Reading a nanobody interface on a DUF2795 domain

An aspartate stands out at one end of a helical patch otherwise rich in alanine. The patch belongs to our target, a DUF2795 domain-containing protein from Micromonospora, and the binder is a nanobody of 116 residues.

Target sequence: MATLVRQATPTSAHPPPTRAEKTLMTVTRTELAVHVEAAFTTGPATRDRILAHAAGSHARPEIIAVLQALPDKPYPTIRNLWYELGHVPIGS

Starting nanobody: QVQLVESGGGLVQPRGSLRLSCAASGFTSSIYVMSWYRQAPGKEREMVSTIIIKSGYTNYSDSVKGRFTISRDNAKNTVYLHMNSLKPEDTAVYYCNAILAYSNPWGQGTQVTVSS

This is the structural model for those sequences.
Amino acid sequence: MATLVRQATPTSAHPPPTRAEKTLMTVTRTELAVHVEAAFTTGPATRDRILAHAAGSHARPEIIAVLQALPDKPYPTIRNLWYELGHVPIGS
Amino acid sequence: QVQLVESGGGLVQPRGSLRLSCAASGFTSSIYVMSWYRQAPGKEREMVSTIIIKSGYTNYSDSVKGRFTISRDNAKNTVYLHMNSLKPEDTAVYYCNAILAYSNPWGQGTQVTVSS
Repeated sequence: MATLVRQATPTSAHPPPTRAEKTLMTVTRTELAVHVEAAFTTGPATRDRILAHAAGSHARPEIIAVLQALPDKPYPTIRNLWYELGHVPIGS
Repeated sequence: QVQLVESGGGLVQPRGSLRLSCAASGFTSSIYVMSWYRQAPGKEREMVSTIIIKSGYTNYSDSVKGRFTISRDNAKNTVYLHMNSLKPEDTAVYYCNAILAYSNPWGQGTQVTVSS
């Protein structure tokens, strides 16, 4: 795991999750937005255009899986994505 | 459990052509995206081209648009990069990448050298 330092009791102070650990635990709309905003700069985007932009920006597999599950239709704006992903947390 | 094997690299003259192949094996039915990246000496790895496996939608970096074409053969689980009008600045190791639900494997790379 992380280090050889003895510990792991519930009463010990723990560092916050690393960036990698946080990323593996949840997908958020904030993280999604980082990867997909560029797909909308020229107007509406299809699911495939959104996926291509996310892949090209090195989106992790969990992001790609969420986007792959979207209905295959045009999205007029990024807000239309959030309507499909209403249960995905907004995040920080 | 997906393995990617690139092939087709080599030495080529400027303005020449090459076709790279990336053969996927293992549990390939769940691959969402396949991409080509390249890394030149002393530079960071950069995206070259991407294909969305289910739809066939393709995207390219500006540096290769009009010269390179990505394509797929789903029956062979293979993706190709057709490179035309090659330039010395295309010299790099070319890597294949696949994105699955919980996995992001890379191939070992194939060297492309464009020499004057």

Numbering runs sequentially along each chain, with no antibody scheme applied. All structures and all effects on binding come from computation, not from experiment.

The aspartate is target D48. It begins a helical stretch through R49, L51, A52, H53, A55 and G56, which the nanobody's CDR2 approaches. A loop carrying H58 and A59 leads to the target's next helix, where P61, I64, A65 and Q68 face CDR1 and CDR3. Each variant carries one mutation in the nanobody and is compared with the running best, initially the starting design.

1. With Y32→E in CDR1, predicted binding is weaker. The tyrosine rests against target I64, A65 and Q68, whereas the glutamate variant cannot be placed reliably on the target. A charge probably suits this largely nonpolar patch poorly, since it must shed water without finding an opposite charge. The starting design remains the running best.

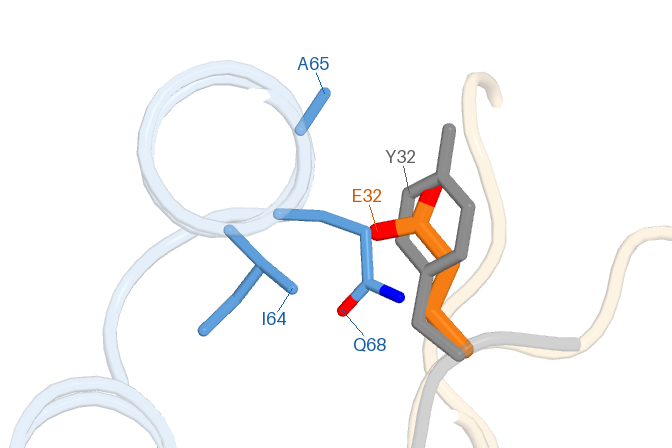
Y32→E overlaid on the earlier pose by target I64, A65 and Q68, with the old side chain gray, the new one orange and target residues blue, as in all close-ups. Here and below, any dashes link polar atoms that lie close in one sampled model; some don't hold up in repeat predictions, and the text doesn't count them.

2. Y57→L in CDR2 is predicted to be deleterious. The tyrosine lies across target D48, R49 and A52, and with leucine the docking becomes uncertain. A flat ring can cover the aliphatic stems of charged side chains, which a shorter, branched residue may be unable to do. Y57 stays.

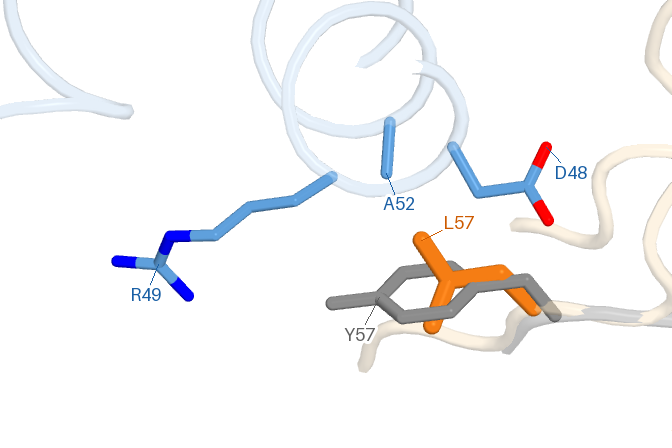
Y57→L overlaid on the earlier pose, with target D48, R49 and A52.

3. A101→S in CDR3 leaves predicted affinity about the same. The alanine only grazes target P61, E62 and A65, and the serine makes no consistent contact. Such marginal contacts apparently contribute little, and the mutation is not kept.

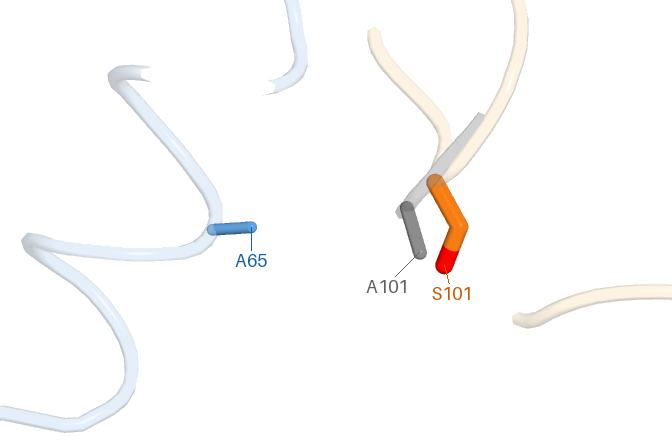
A101→S beside target A65.

4. For Y32→I, the modelled interface improves. Isoleucine keeps the tyrosine's contacts with target I64 and Q68 while giving up A65. A compact hydrophobic side chain may fit against this helix better than a large ring, so touching more residues is not necessarily an advantage. This variant becomes the running best.

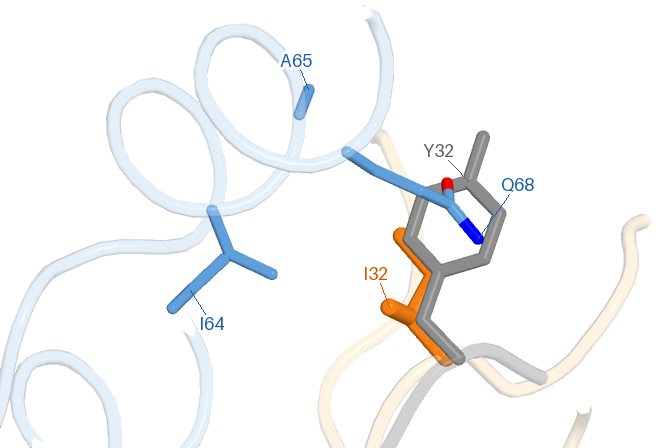
Y32→I with target I64, A65 and Q68.

5. Predicted affinity is higher with N59→M in CDR2. The asparagine only brushes target A52, but methionine settles against both A52 and H53, and nanobody I52 gains a contact with target D48. A longer, flexible, nonpolar side chain plausibly covers surface that the short amide leaves open. M59 is carried forward alongside I32.

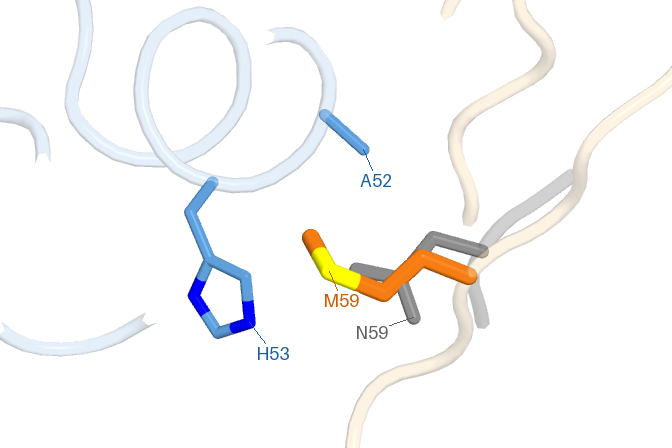
N59→M with target A52 and H53.

6. I32→L makes predicted binding weaker. Leucine still meets target I64 but loses Q68, and the contact between nanobody I52 and target D48 also disappears. Leucine and isoleucine are isomers, so the likely issue is shape: moving the branch one carbon outward changes the surface offered to the helix. I32 is retained.

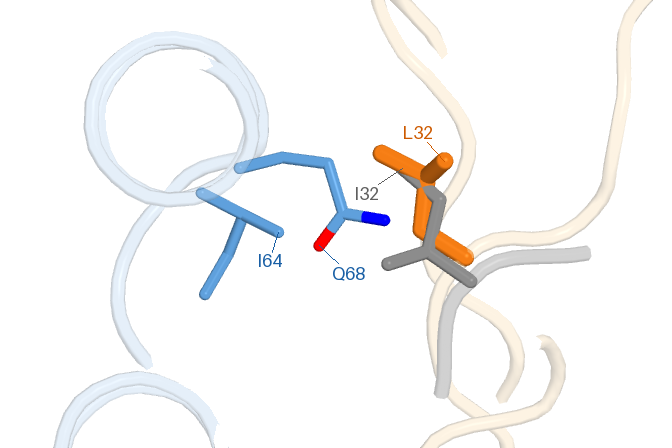
I32→L with target I64 and Q68.

7. Y102→F in CDR3 is predicted to be neutral. The tyrosine leans on target R19, while the phenylalanine makes only a glancing contact with P61. Neither the hydroxyl nor the R19 contact seems essential, and the running best keeps its tyrosine.

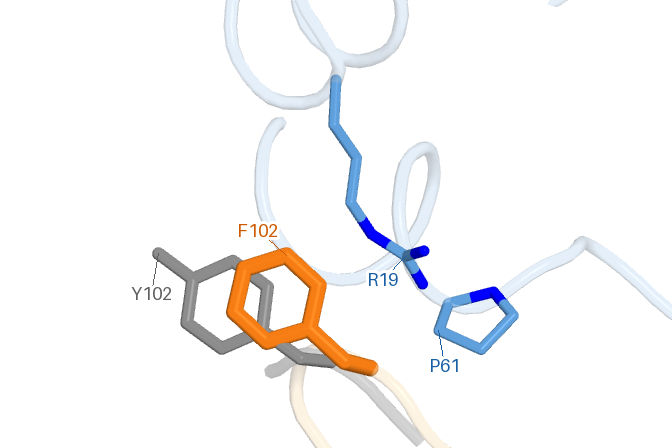
Y102→F with target R19 and P61.

8. With I32→V, the modelled interface is essentially unchanged. Valine reaches target I64 and Q68 just as isoleucine does. Both branch at the β-carbon, unlike tyrosine, glutamate and leucine, which suggests that bulk close to the backbone is what this position favors. Valine offers no gain, so I32 stays.

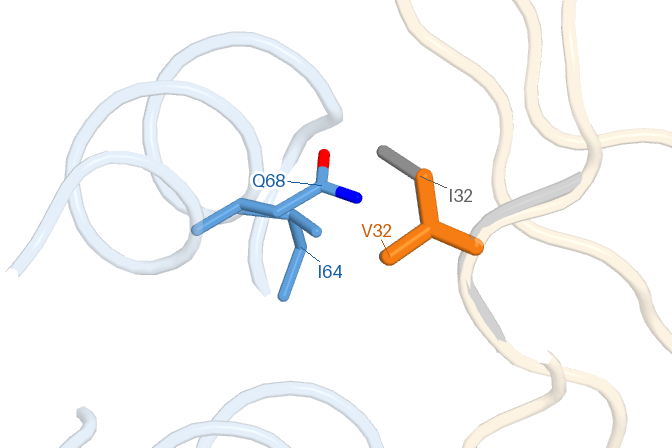
I32→V with target I64 and Q68, the old binder overlaid on the new pose.

9. Predicted affinity is much lower with Y57→H. The tyrosine's packing against target D48, R49 and A52 gives way to a complex with no well-defined arrangement. Histidine is aromatic but smaller and more polar, so a flat ring alone seems insufficient. The mutation is discarded.

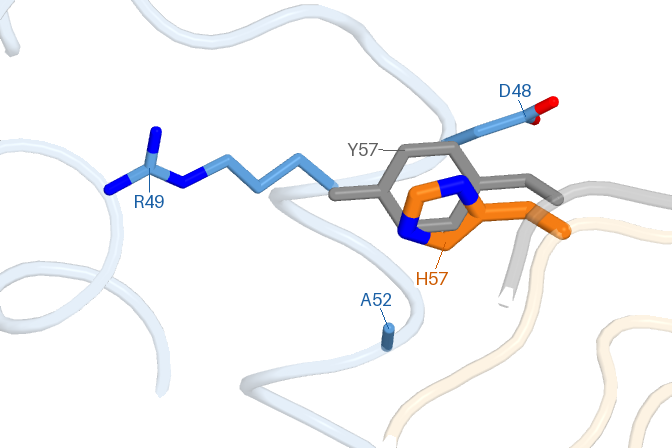
Y57→H with target D48, R49 and A52.

10. L100→Q in CDR3 has no clear effect on predicted binding. Both side chains sit at the fringe of target P61, where exchanging nonpolar for polar appears to matter little. Nanobody I52 loses its contact with target D48, which cautions against blaming that same loss for the I32→L result. The running best is unchanged.

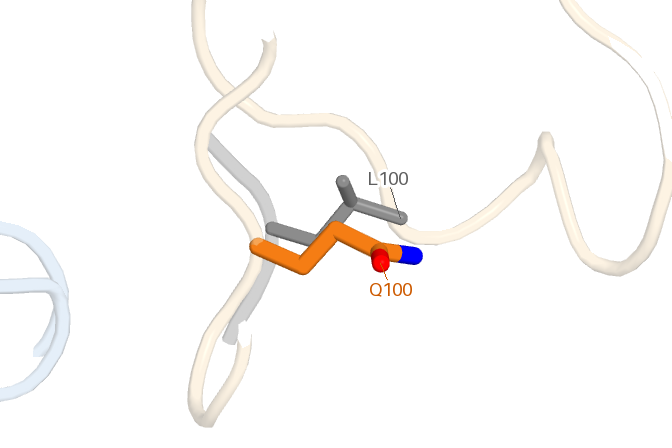
L100→Q, with no target residue close enough to be drawn.

11. With I99→L in CDR3, the modelled interface deteriorates sharply. Leucine meets target A55, P61 and I64 just as isoleucine does, so the contacts do not explain the result. Position 99 bridges the two target helices, and it may need an exact shape there, or β-branching may help set the course of CDR3. I99 is retained.

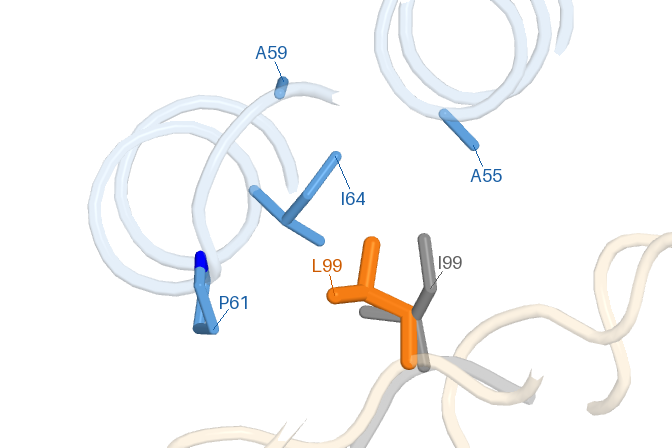
I99→L among target A55, A59, P61 and I64.

12. L100→G is predicted to be beneficial. Glycine, like leucine, only skims target P61, so no new contact accounts for the gain. Since glutamine makes no difference here, one possibility is that glycine's backbone freedom lets CDR3 settle more comfortably. G100 joins I32 and M59 in the running best.

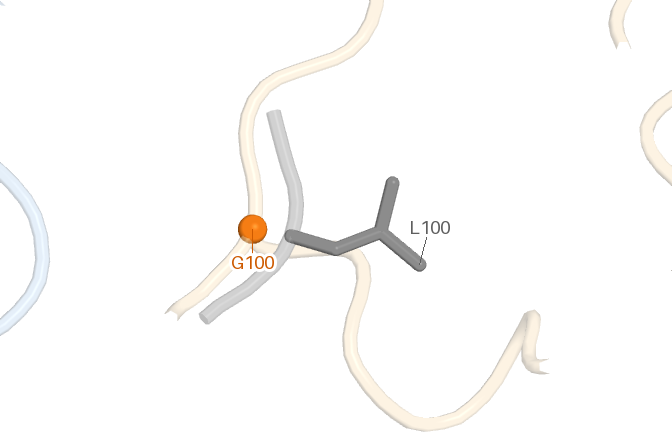
L100→G, with no target residue within drawing range.

13. Predicted affinity holds steady with N104→R in CDR3. The asparagine sits against target P61, whereas arginine lies along H58 and hydrogen-bonds to the backbone of A55 and A59. The new bonds may only repay the lost P61 contact and the cost of ordering and desolvating a long, charged side chain. N104 stays.

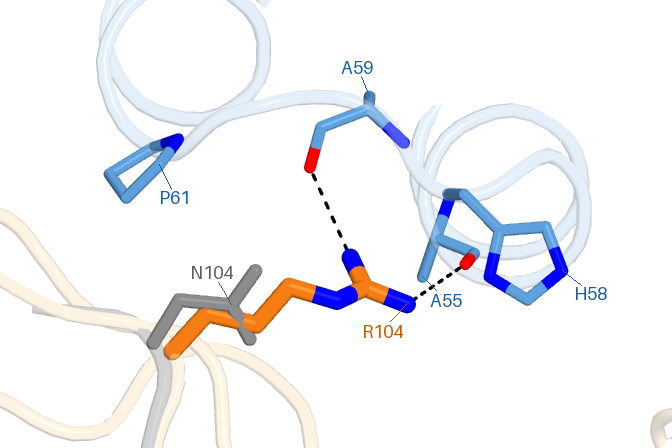
N104→R with target A55, H58, A59 and P61.

14. S103→L in CDR3 makes predicted binding stronger. Both residues touch target P61 only lightly, so the contacts leave the gain unexplained. Leucine might shelter the nonpolar edge of the interface or influence the loop's conformation. L103 is added to the running best.

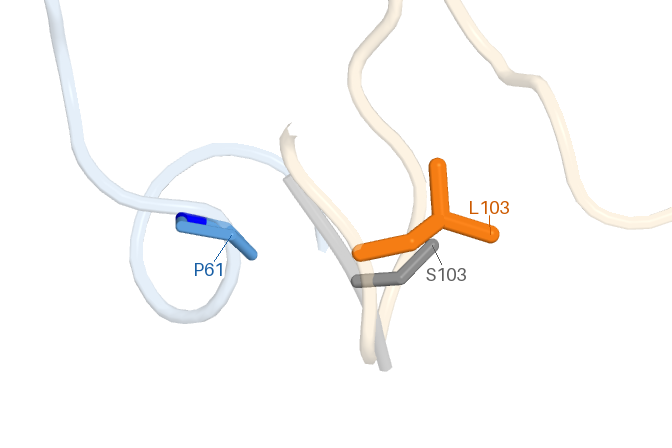
S103→L beside target P61.

15. I52→K in CDR2 is predicted to be strongly deleterious. The isoleucine nestles against target D48, L51 and A52, and the lysine variant has no dependable docked position. Although lysine could in principle pair with D48, it probably disrupts hydrophobic packing and brings a positive charge near target R47 and R49. I52 is kept.

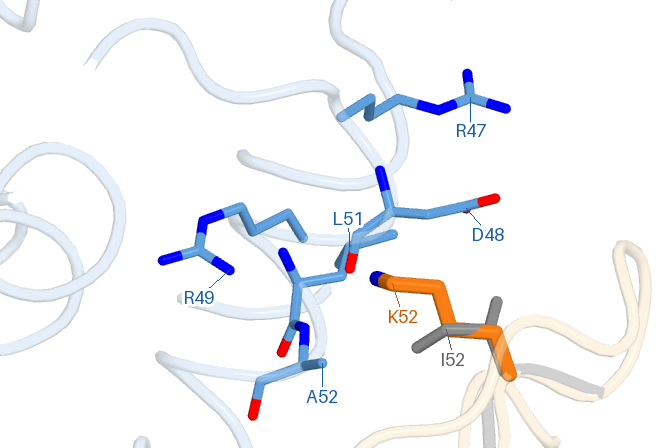
I52→K overlaid on the earlier pose, with target R47, D48, R49, L51 and A52.

16. Predicted binding is far weaker with S55→M in CDR2. The serine hydrogen-bonds to target D48, and with methionine the nanobody's placement is unresolved. Methionine lacks the hydroxyl and is considerably larger, so a lost bond, crowding or both could be responsible. The running best keeps S55.

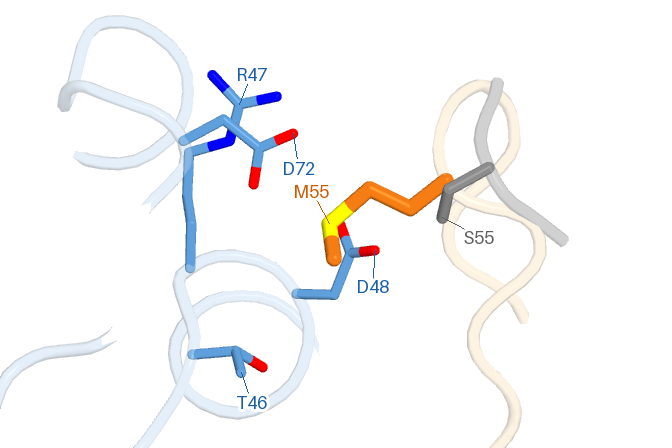
S55→M overlaid on the earlier pose, with target T46, R47, D48 and D72.

17. For Y57→W, the modelled interface deteriorates severely. Tyrosine spans target D48, R49 and A52, but tryptophan yields no trustworthy model of the complex. With leucine and histidine also disfavored, neither hydrophobicity nor aromaticity appears to be enough. The position may need tyrosine's particular dimensions or its hydroxyl, and Y57 stays.

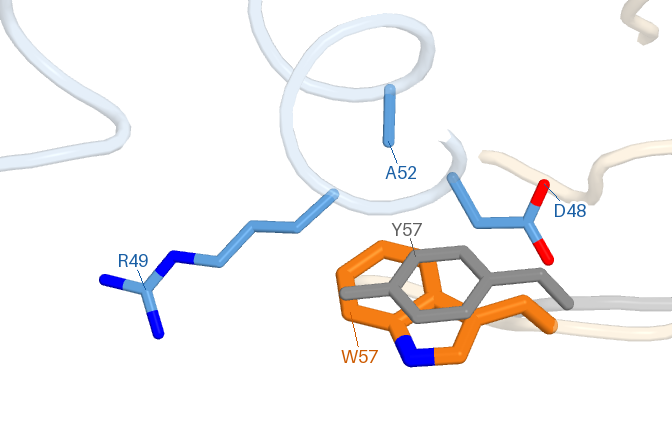
Y57→W with target D48, R49 and A52.

18. A101→R is predicted to be neutral. Arginine, like alanine, is only in passing contact with target P61 and A65. Tolerance of both serine and arginine suggests that this side chain has room to point into solvent. The mutation is not adopted.

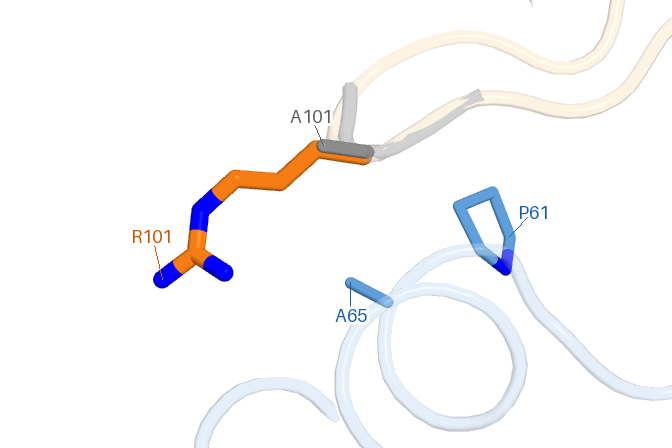
A101→R with target P61 and A65.

19. Predicted affinity is lower with N104→V. The asparagine's contact with target P61 is lost, and valine finds no lasting replacement. The nanobody shifts on the target, and its framework Y37 gains a hydrogen bond to the backbone of target G56, which evidently does not compensate. Asparagine and arginine each engage the target from this position, while valine may lack the shape or polarity to do so. N104 is retained.

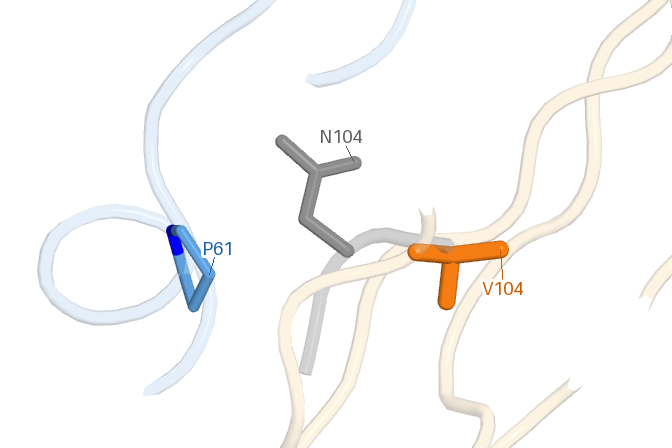
N104→V near target P61.

The best design overall is variant 14, which carries Y32→I/N59→M/L100→G/S103→L. Its predicted binding is much stronger than that of the starting nanobody, and its interface is modelled with confidence.

Final nanobody: QVQLVESGGGLVQPRGSLRLSCAASGFTSSIIVMSWYRQAPGKEREMVSTIIIKSGYTMYSDSVKGRFTISRDNAKNTVYLHMNSLKPEDTAVYYCNAIGAYLNPWGQGTQVTVSS

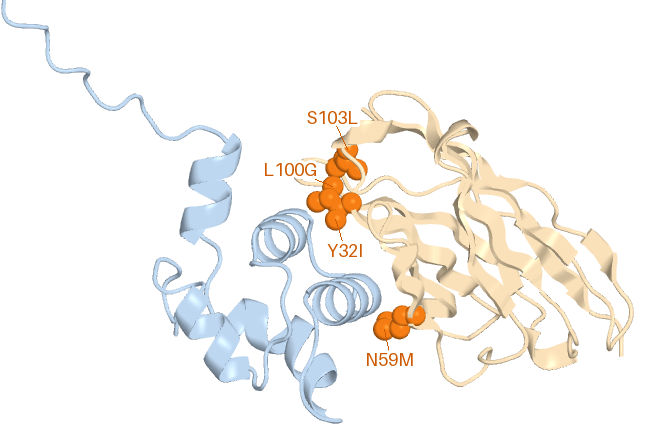
The final complex, with the target pale blue, the nanobody pale orange and the side chains that differ from the start as orange spheres.

What, then, do the predictions favor against this target? On the helix bearing target D48, they favor a closely fitted CDR2: a small hydrogen-bonding serine at 55, a hydrophobic isoleucine at 52, tyrosine specifically at 57, and methionine at 59 to reach target A52 and H53. Toward target P61, I64 and Q68, they favor β-branched hydrophobic residues in the nanobody, isoleucine or valine at 32 and isoleucine at 99.

Nanobody V33, Y37, M47 and T50 complete the modelled interface along target A52 to H58, with Y37 hydrogen-bonding to the backbone of A55, but their preferences are untested. In CDR3, glycine at 100 and leucine at 103 are favored for reasons the contacts do not reveal. Position 104 accepts the polar asparagine or arginine, while 101 and 102, the latter finally resting on target A20, tolerate the substitutions tried.

The predictions argue against glutamate at 32, lysine at 52, methionine at 55, valine at 104, and leucine, histidine or tryptophan at 57. They also disfavor leucine in place of isoleucine at 32 or 99, where the shape of a side chain seems to matter as much as its hydrophobicity.